Changing an antibody against serine/arginine repetitive matrix protein 1

An aspartate sits in a loop of serine/arginine repetitive matrix protein 1, a negative charge beside a patch of phenylalanines and valines. This is the site at which an antibody Fv is modelled. Every structure and effect described here is computed, and none comes from a binding measurement.

The target sequence is: MTKVNLEVIKPWITQRVTEILGFEDDVVIEFIFNQLEEKHPDSKMMQINLTGFLNGKNAREFMRDLWPLLLSAQDNIAGIPSAFLEQKKEEIKQRQIEQEKLASLKKIDDE

The starting antibody is: VH: QVQLQESGPGLVKPSQTLSLTCTVSAYSITGKGYWNWIRQHPGKGLEWIGYILGNGNTEYNPSLKSRVTISRDTSKNQFSLKLSSVTAADTAVYYCARKVSILIPGSWGQGTTLTVSS VL: DIQMTQSPSSLSASVGDRVTITCRASQNINIALAWYQQKPGKVPKPLIYSASTLQSGVPSRFSGSGSGTDFTLTISSLQPEDVATYFCHQIFDNSQTFGAGTKLELK

Computed backbone of the complex, before any changes:
Amino acid sequence: MTKVNLEVIKPWITQRVTEILGFEDDVVIEFIFNQLEEKHPDSKMMQINLTGFLNGKNAREFMRDLWPLLLSAQDNIAGIPSAFLEQKKEEIKQRQIEQEKLASLKKIDDE
Amino acid sequence: QVQLQESGPGLVKPSQTLSLTCTVSAYSITGKGYWNWIRQHPGKGLEWIGYILGNGNTEYNPSLKSRVTISRDTSKNQFSLKLSSVTAADTAVYYCARKVSILIPGSWGQGTTLTVSS
Amino acid sequence: DIQMTQSPSSLSASVGDRVTITCRASQNINIALAWYQQKPGKVPKPLIYSASTLQSGVPSRFSGSGSGTDFTLTISSLQPEDVATYFCHQIFDNSQTFGAGTKLELK
């Protein structure tokens, strides 16, 4: 996982675990982070390890959703999942539209 | 501070269902935490039975899962244990306990003795 | 189920002695281990969680170490009030197994 920027994925992990449990359990969340920071993380082993924290069904679904994010993050220089990159591109586009809109309104006021 | 108190019948006959209730004060059972049942057998030590979450989700010890139901009554701020088809092996002190996080122990009740006898 | 082998089953020590109690898990449980103290007729009291983190209000003479499969509870200088049975507890999976306990007595 040396290519993956885990700091970008951590908020997603926090939210997903909190949805499953109905509250934020920092110990479970930190356990997941530590598993991902190991030298050779293994998706099947991680799923087994999470069964005691989430149950078997939730652990399977959590890993099914998490692992593609990690794999797509390995495929780019920034270490960011492809889905998050598309979201960031859209945010930048919307910010630019807002700035152009504000600049137009400023010209009207100056006039 | 969170306080937990077990209550139950003390004595149950074999093959019946035992029913225990944990009354929680100073904190809502719909809030943060894992609401556990744990028992201690004479001479055999401690056994985790299961927990219920504030959202109603449960987890059970696989060795007991076929006989165990944990439920809650949010209006009374209580959670309960039912264990069916009891035998003498189910004789134990039963505790309810709250964990704030899965790895962090929290408050325990005082325990209630349940004896299974003819 | 994950088996927790706790040793010794009992021991005697003098006030001031360094006491060491071990637990061995049948598989890697990372740091998902807690230690409890139980005095006769009392409810188990948590001492250490996450293998090495001291519970609030527990004297600093208690410490825990280990990860993976081998875990140790240490009392650096035994006090008379430390006479109790000590249990380890794994919470890595749904079996949530306890060790069989170590009964600690004064000489």

Antibody residues carry H: or L: for the heavy or light chain and are numbered sequentially along each, while target residues have no prefix. At the start, the heavy chain surrounds the aspartate, D25, and the light chain meets F31 and N49. Each mutant is made from the best design so far, called the parent, and replaces it only if predicted to be better.

Does H:G54V/L:S95A gain or lose affinity compared with the starting design? It is predicted to gain, and becomes the parent. In CDR-H2, the glycine has no lasting contact, whereas valine rests against G22 and F23 in the target's loop. Position L:95 in CDR-L3 makes no stable contact either way. The added nonpolar packing is a plausible cause, but the two changes arrive together.

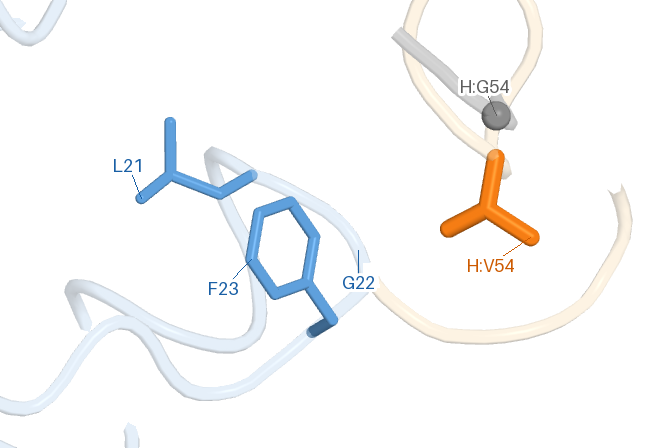
H:G54V is shown with the old residue in gray, the new one in orange, and target residues L21, G22 and F23 in blue. Throughout, dashed lines are the polar contacts of just the one model drawn; only those that persist from model to model count as bonds in the text.

Is H:S101G/H:L103A deleterious to binding? Yes, the prediction is severely worse. In the parent's CDR-H3, H:S101 hydrogen-bonds to D25 and touches V27, while H:L103 lies against V27 and F53. The mutant cannot be placed reliably on the target, perhaps because it sheds both a hydroxyl and hydrophobic bulk.

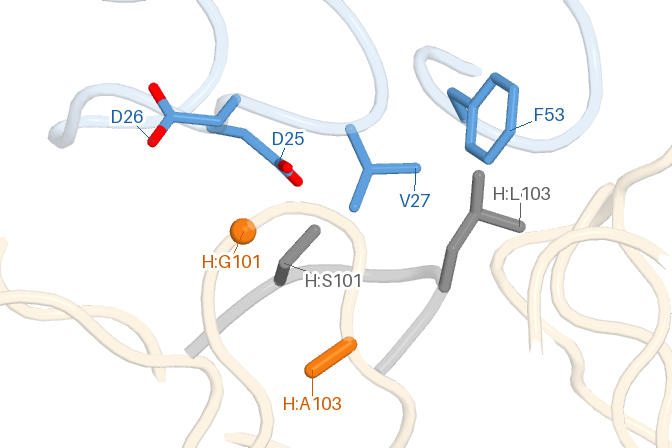
H:S101G/H:L103A is shown with D25, D26, V27 and F53.

Would H:Y34D/H:I102M bind any differently from the parent? Yes, it is expected to bind far more weakly, and has no dependable bound model. H:Y34 in CDR-H1 normally covers F23 and hydrogen-bonds to D25, which an aspartate would probably repel. H:I102 bonds to D25 through its backbone and touches F53, so the more flexible methionine may also contribute.

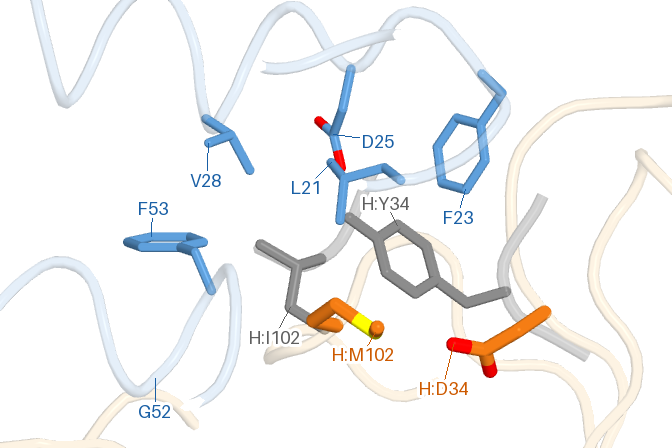
H:Y34D/H:I102M appears among target residues including F23, D25 and F53.

Does H:L53F/H:L103F strengthen the antibody's hold? No, predicted binding gets much weaker. The parent's leucines meet L21 from H:53, and V27 and F53 from H:103. Phenylalanine is also hydrophobic, but its broad, rigid ring may not fit one or both places. The mutant's position is too uncertain to tell.

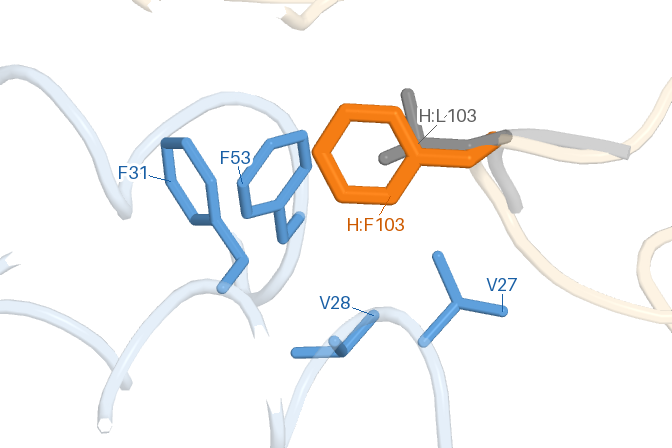
H:L103F is drawn beside V27, V28, F31 and F53.

Does H:K32F/H:L53F weaken binding? Yes, greatly in the prediction, and no convincing complex emerges. In the parent, H:K32 lies against F23 and H:L53 against L21. A second large loss involving H:L53F casts suspicion on that ring, though replacing the flexible, charged lysine could be costly too.

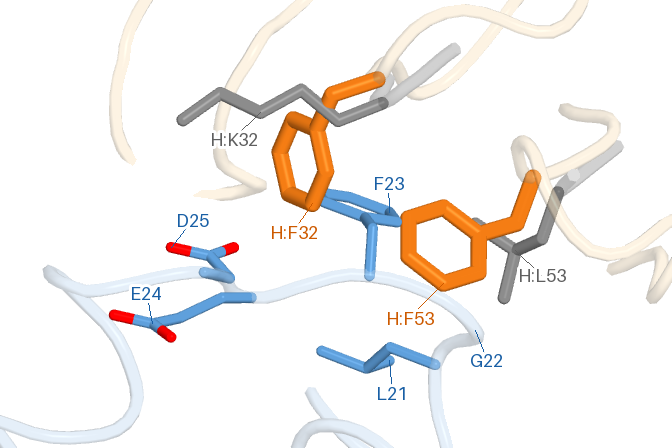
H:K32F/H:L53F is overlaid on the parent's pose, beside the target stretch from L21 to D25.

Does L:N30L/L:D93S gain or lose affinity? It gains computed affinity, and both changes pass into the new parent. Position L:30 in CDR-L1 touches F31 before and after, but leucine probably suits an aromatic ring better than a polar amide does. Position L:93 loses a negative charge and only grazes G52 with either side chain.

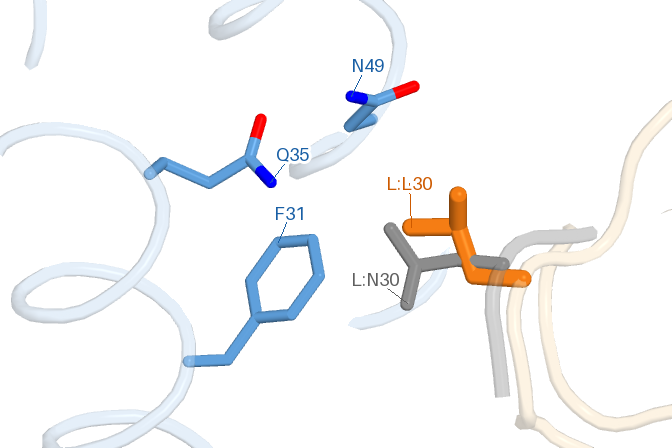
L:N30L is shown with F31, Q35 and N49.

Is H:Y51F/H:I104F deleterious? Yes, it is predicted to be. H:Y51 brushes F53 and H:I104 sits against V27, while neither phenylalanine keeps a consistent contact. Losing the V27 packing seems the likelier cost, and shows that a bigger side chain need not touch more of the target.

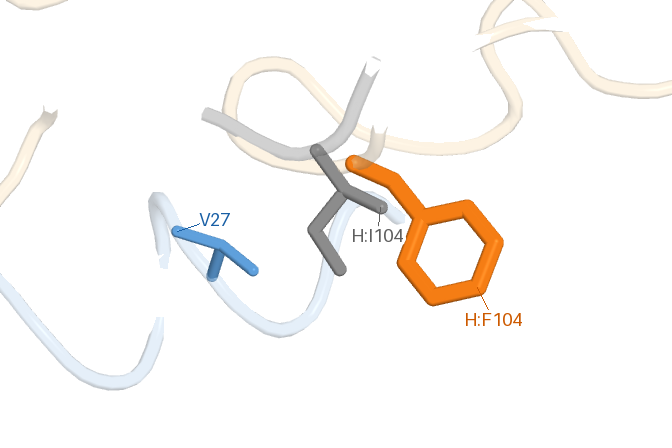
H:I104F is drawn with V27.

Would H:Y51L/H:I102K bind any differently? Yes, more weakly in the model. The lysine keeps the backbone bond to D25 and the contacts with V28 and F53, and adds V27 and a hydrogen bond to the G52 backbone. However, H:S101 loses its bond to D25, and H:51 its faint touch on F53. The new contacts may not repay those losses and the cost of putting a charge among hydrophobic residues.

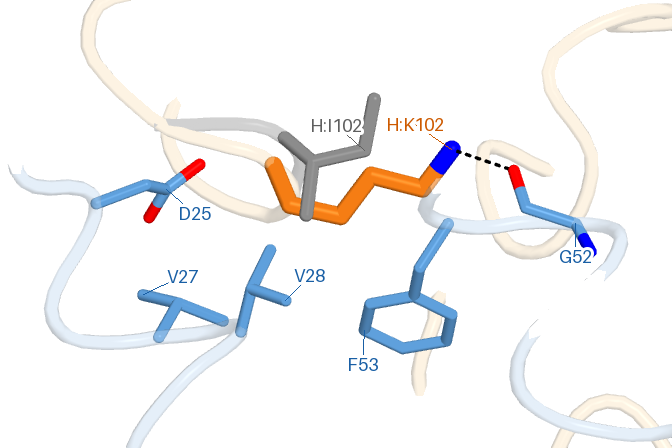
H:I102K appears with D25, V27, V28, G52 and F53.

Does H:Y34E/H:L53F tighten the hold on the target? No, predicted binding is far weaker, with no trustworthy placement. Glutamate removes the ring that lies on F23 and the hydroxyl that bonds to D25, and would put like charges close together. With the suspect H:L53F again replacing the partner of L21, neither change can be blamed alone.

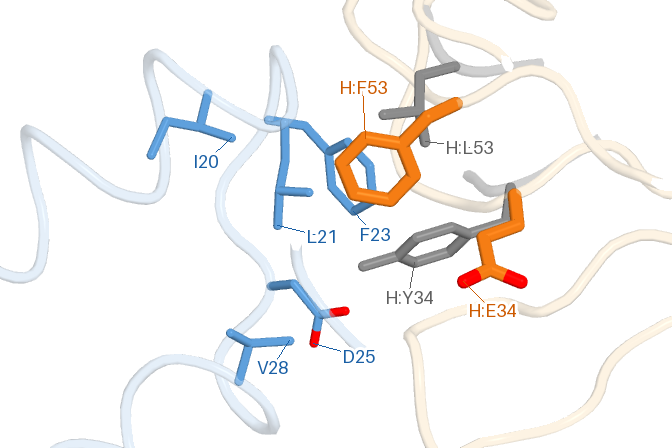
H:Y34E/H:L53F is overlaid on the parent's pose near I20, L21, F23, D25 and V28.

Does H:V54G/L:S93D weaken binding? No, computed binding looks unaffected, and the parent stays. Both changes restore starting residues: the contacts of H:54 with G22 and F23 disappear, while L:93 still just reaches G52. This tempers the earlier case for the valine and suggests that L:N30L matters more than L:D93S.

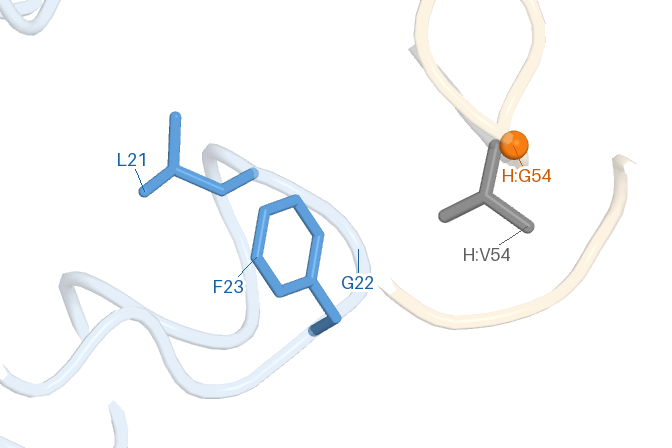
H:V54G is shown beside L21, G22 and F23.

Does H:E59Y/H:S101N gain or lose affinity? It is predicted to lose. In CDR-H2, H:E59 hydrogen-bonds to N55, while the tyrosine still touches N55 but bonds to the L54 backbone instead. Asparagine at H:101 stays against V27 without making the serine's bond to D25. That missing bond is a plausible cost, although the exchange at H:59 may matter too.

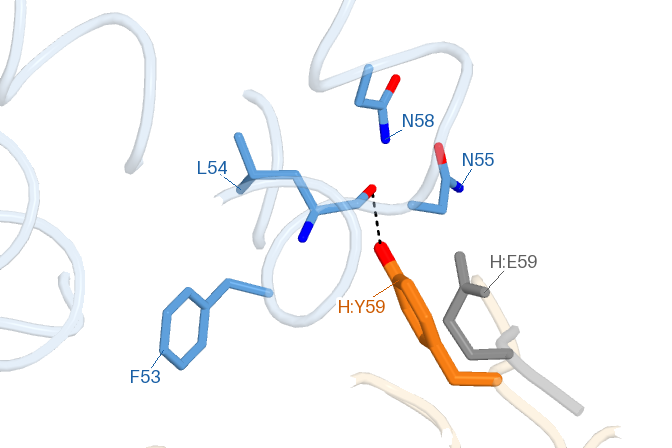
H:E59Y is drawn with F53, L54, N55 and N58.

Is L:L30I/L:A32L deleterious? No, it is about neutral in the prediction, and the changes are not kept. Isoleucine retains F31 and adds N49. Leucine at L:32 reaches F31 and F53, where alanine has no regular contact, and L:F92 gains a backbone-to-backbone hydrogen bond with G52. These extra contacts do not explain the unchanged result.

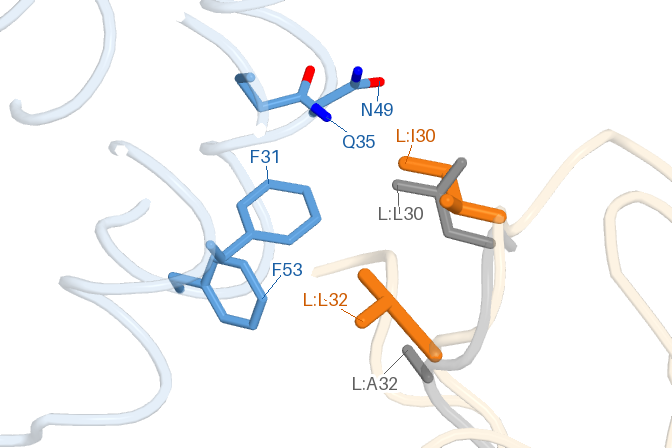
L:L30I/L:A32L is shown with F31, Q35, N49 and F53.

Would H:I102K/H:L103V bind any differently? Yes, far more weakly in the prediction, which yields no reliable complex. In the parent, H:I102 meets V28 and F53 and bonds to D25 through its backbone, while H:L103 touches V27. The same lysine still allows a bound model when paired with H:Y51L, so the shorter valine may be adding to the damage.

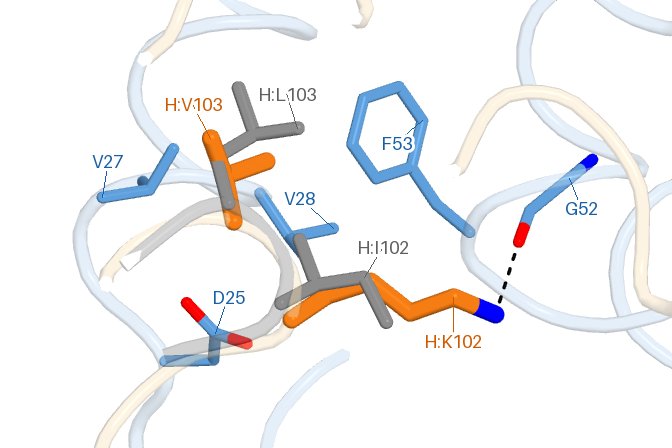
H:I102K/H:L103V appears beside D25, V27, V28, G52 and F53.

Does L:A32I/L:F92Y strengthen the hold on the target? Yes, it strengthens modelled binding, and the mutant becomes the parent. Isoleucine lies against F31 and F53, which alanine does not regularly reach. In CDR-L3, tyrosine keeps the phenylalanine's packing on N49 and adds a hydrogen bond to it, along with a backbone bond to G52, although H:I102 loses touch with V28. Similar contacts with F31, F53 and G52 bring no gain in L:L30I/L:A32L, so the bond to N49 may be the difference, but neither change is tested alone.

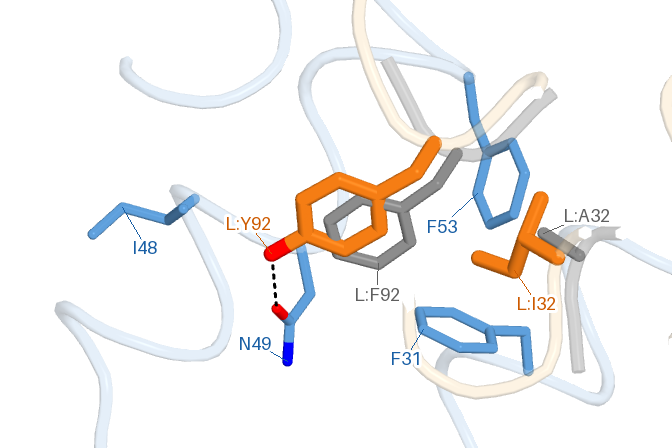
L:A32I/L:F92Y is drawn with F31, I48, N49 and F53.

Does H:S101R/L:Y92L weaken binding? Yes, it is expected to. Arginine lies along D25, D26 and V27 and forms a salt bridge with D26, but gives up the hydrogen bond to D25. Leucine keeps the packing on N49 and the backbone bond to G52, yet has no hydroxyl to offer N49. Elsewhere, H:V54 no longer rests on F23, H:N55 on G22, or H:I104 on V27. The salt bridge apparently cannot make up for these losses.

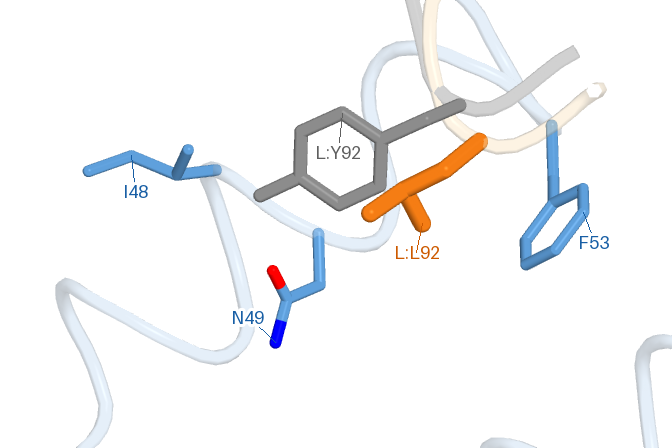
L:Y92L is shown beside I48, N49 and F53.

The best design overall carries H:G54V/L:N30L/L:A32I/L:F92Y/L:D93S/L:S95A. It is predicted to bind far better than the starting antibody, with moderate confidence in the modelled interface.

Its sequence is: VH: QVQLQESGPGLVKPSQTLSLTCTVSAYSITGKGYWNWIRQHPGKGLEWIGYILVNGNTEYNPSLKSRVTISRDTSKNQFSLKLSSVTAADTAVYYCARKVSILIPGSWGQGTTLTVSS VL: DIQMTQSPSSLSASVGDRVTITCRASQNILIILAWYQQKPGKVPKPLIYSASTLQSGVPSRFSGSGSGTDFTLTISSLQPEDVATYFCHQIYSNAQTFGAGTKLELK

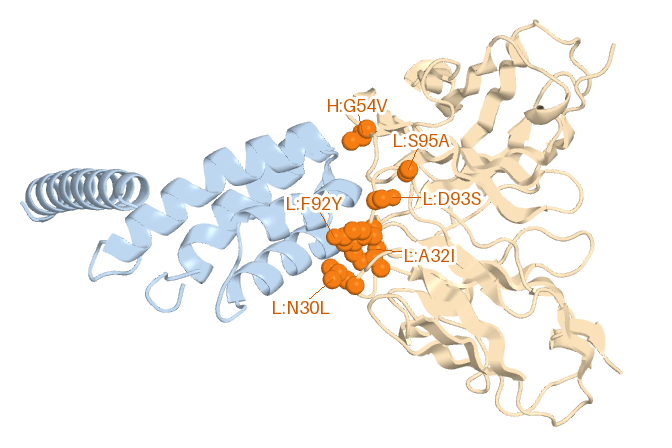
The whole complex is shown with the target in pale blue, the antibody in pale orange, and side chains that differ from the start as orange spheres.

What does this target want from a binder? The predictions favor neutral hydrogen-bond donors around D25, supplied by the hydroxyls of H:Y34 and H:S101 and the backbone of H:I102. Beside them, they favor medium-sized aliphatic side chains: H:I102, H:L103 and H:I104 over the patch formed by V27 and F53, H:L53 on L21, and L:L30 and L:I32 on F31. Polar partners suit the two asparagines, with L:Y92 bonding to N49 and H:E59 to N55. H:K32 and H:Y34 cover F23, where H:V54 also fits but appears dispensable.

The predictions disfavor mutants with an acid at H:34, a lysine at H:102, a phenylalanine at H:53 or H:104, or any of the tested replacements for H:S101 and H:L103, though each of these is seen only alongside another change. On the whole, they favor leaving the heavy chain's fit around D25 intact and refining the light chain where it faces F31 and N49.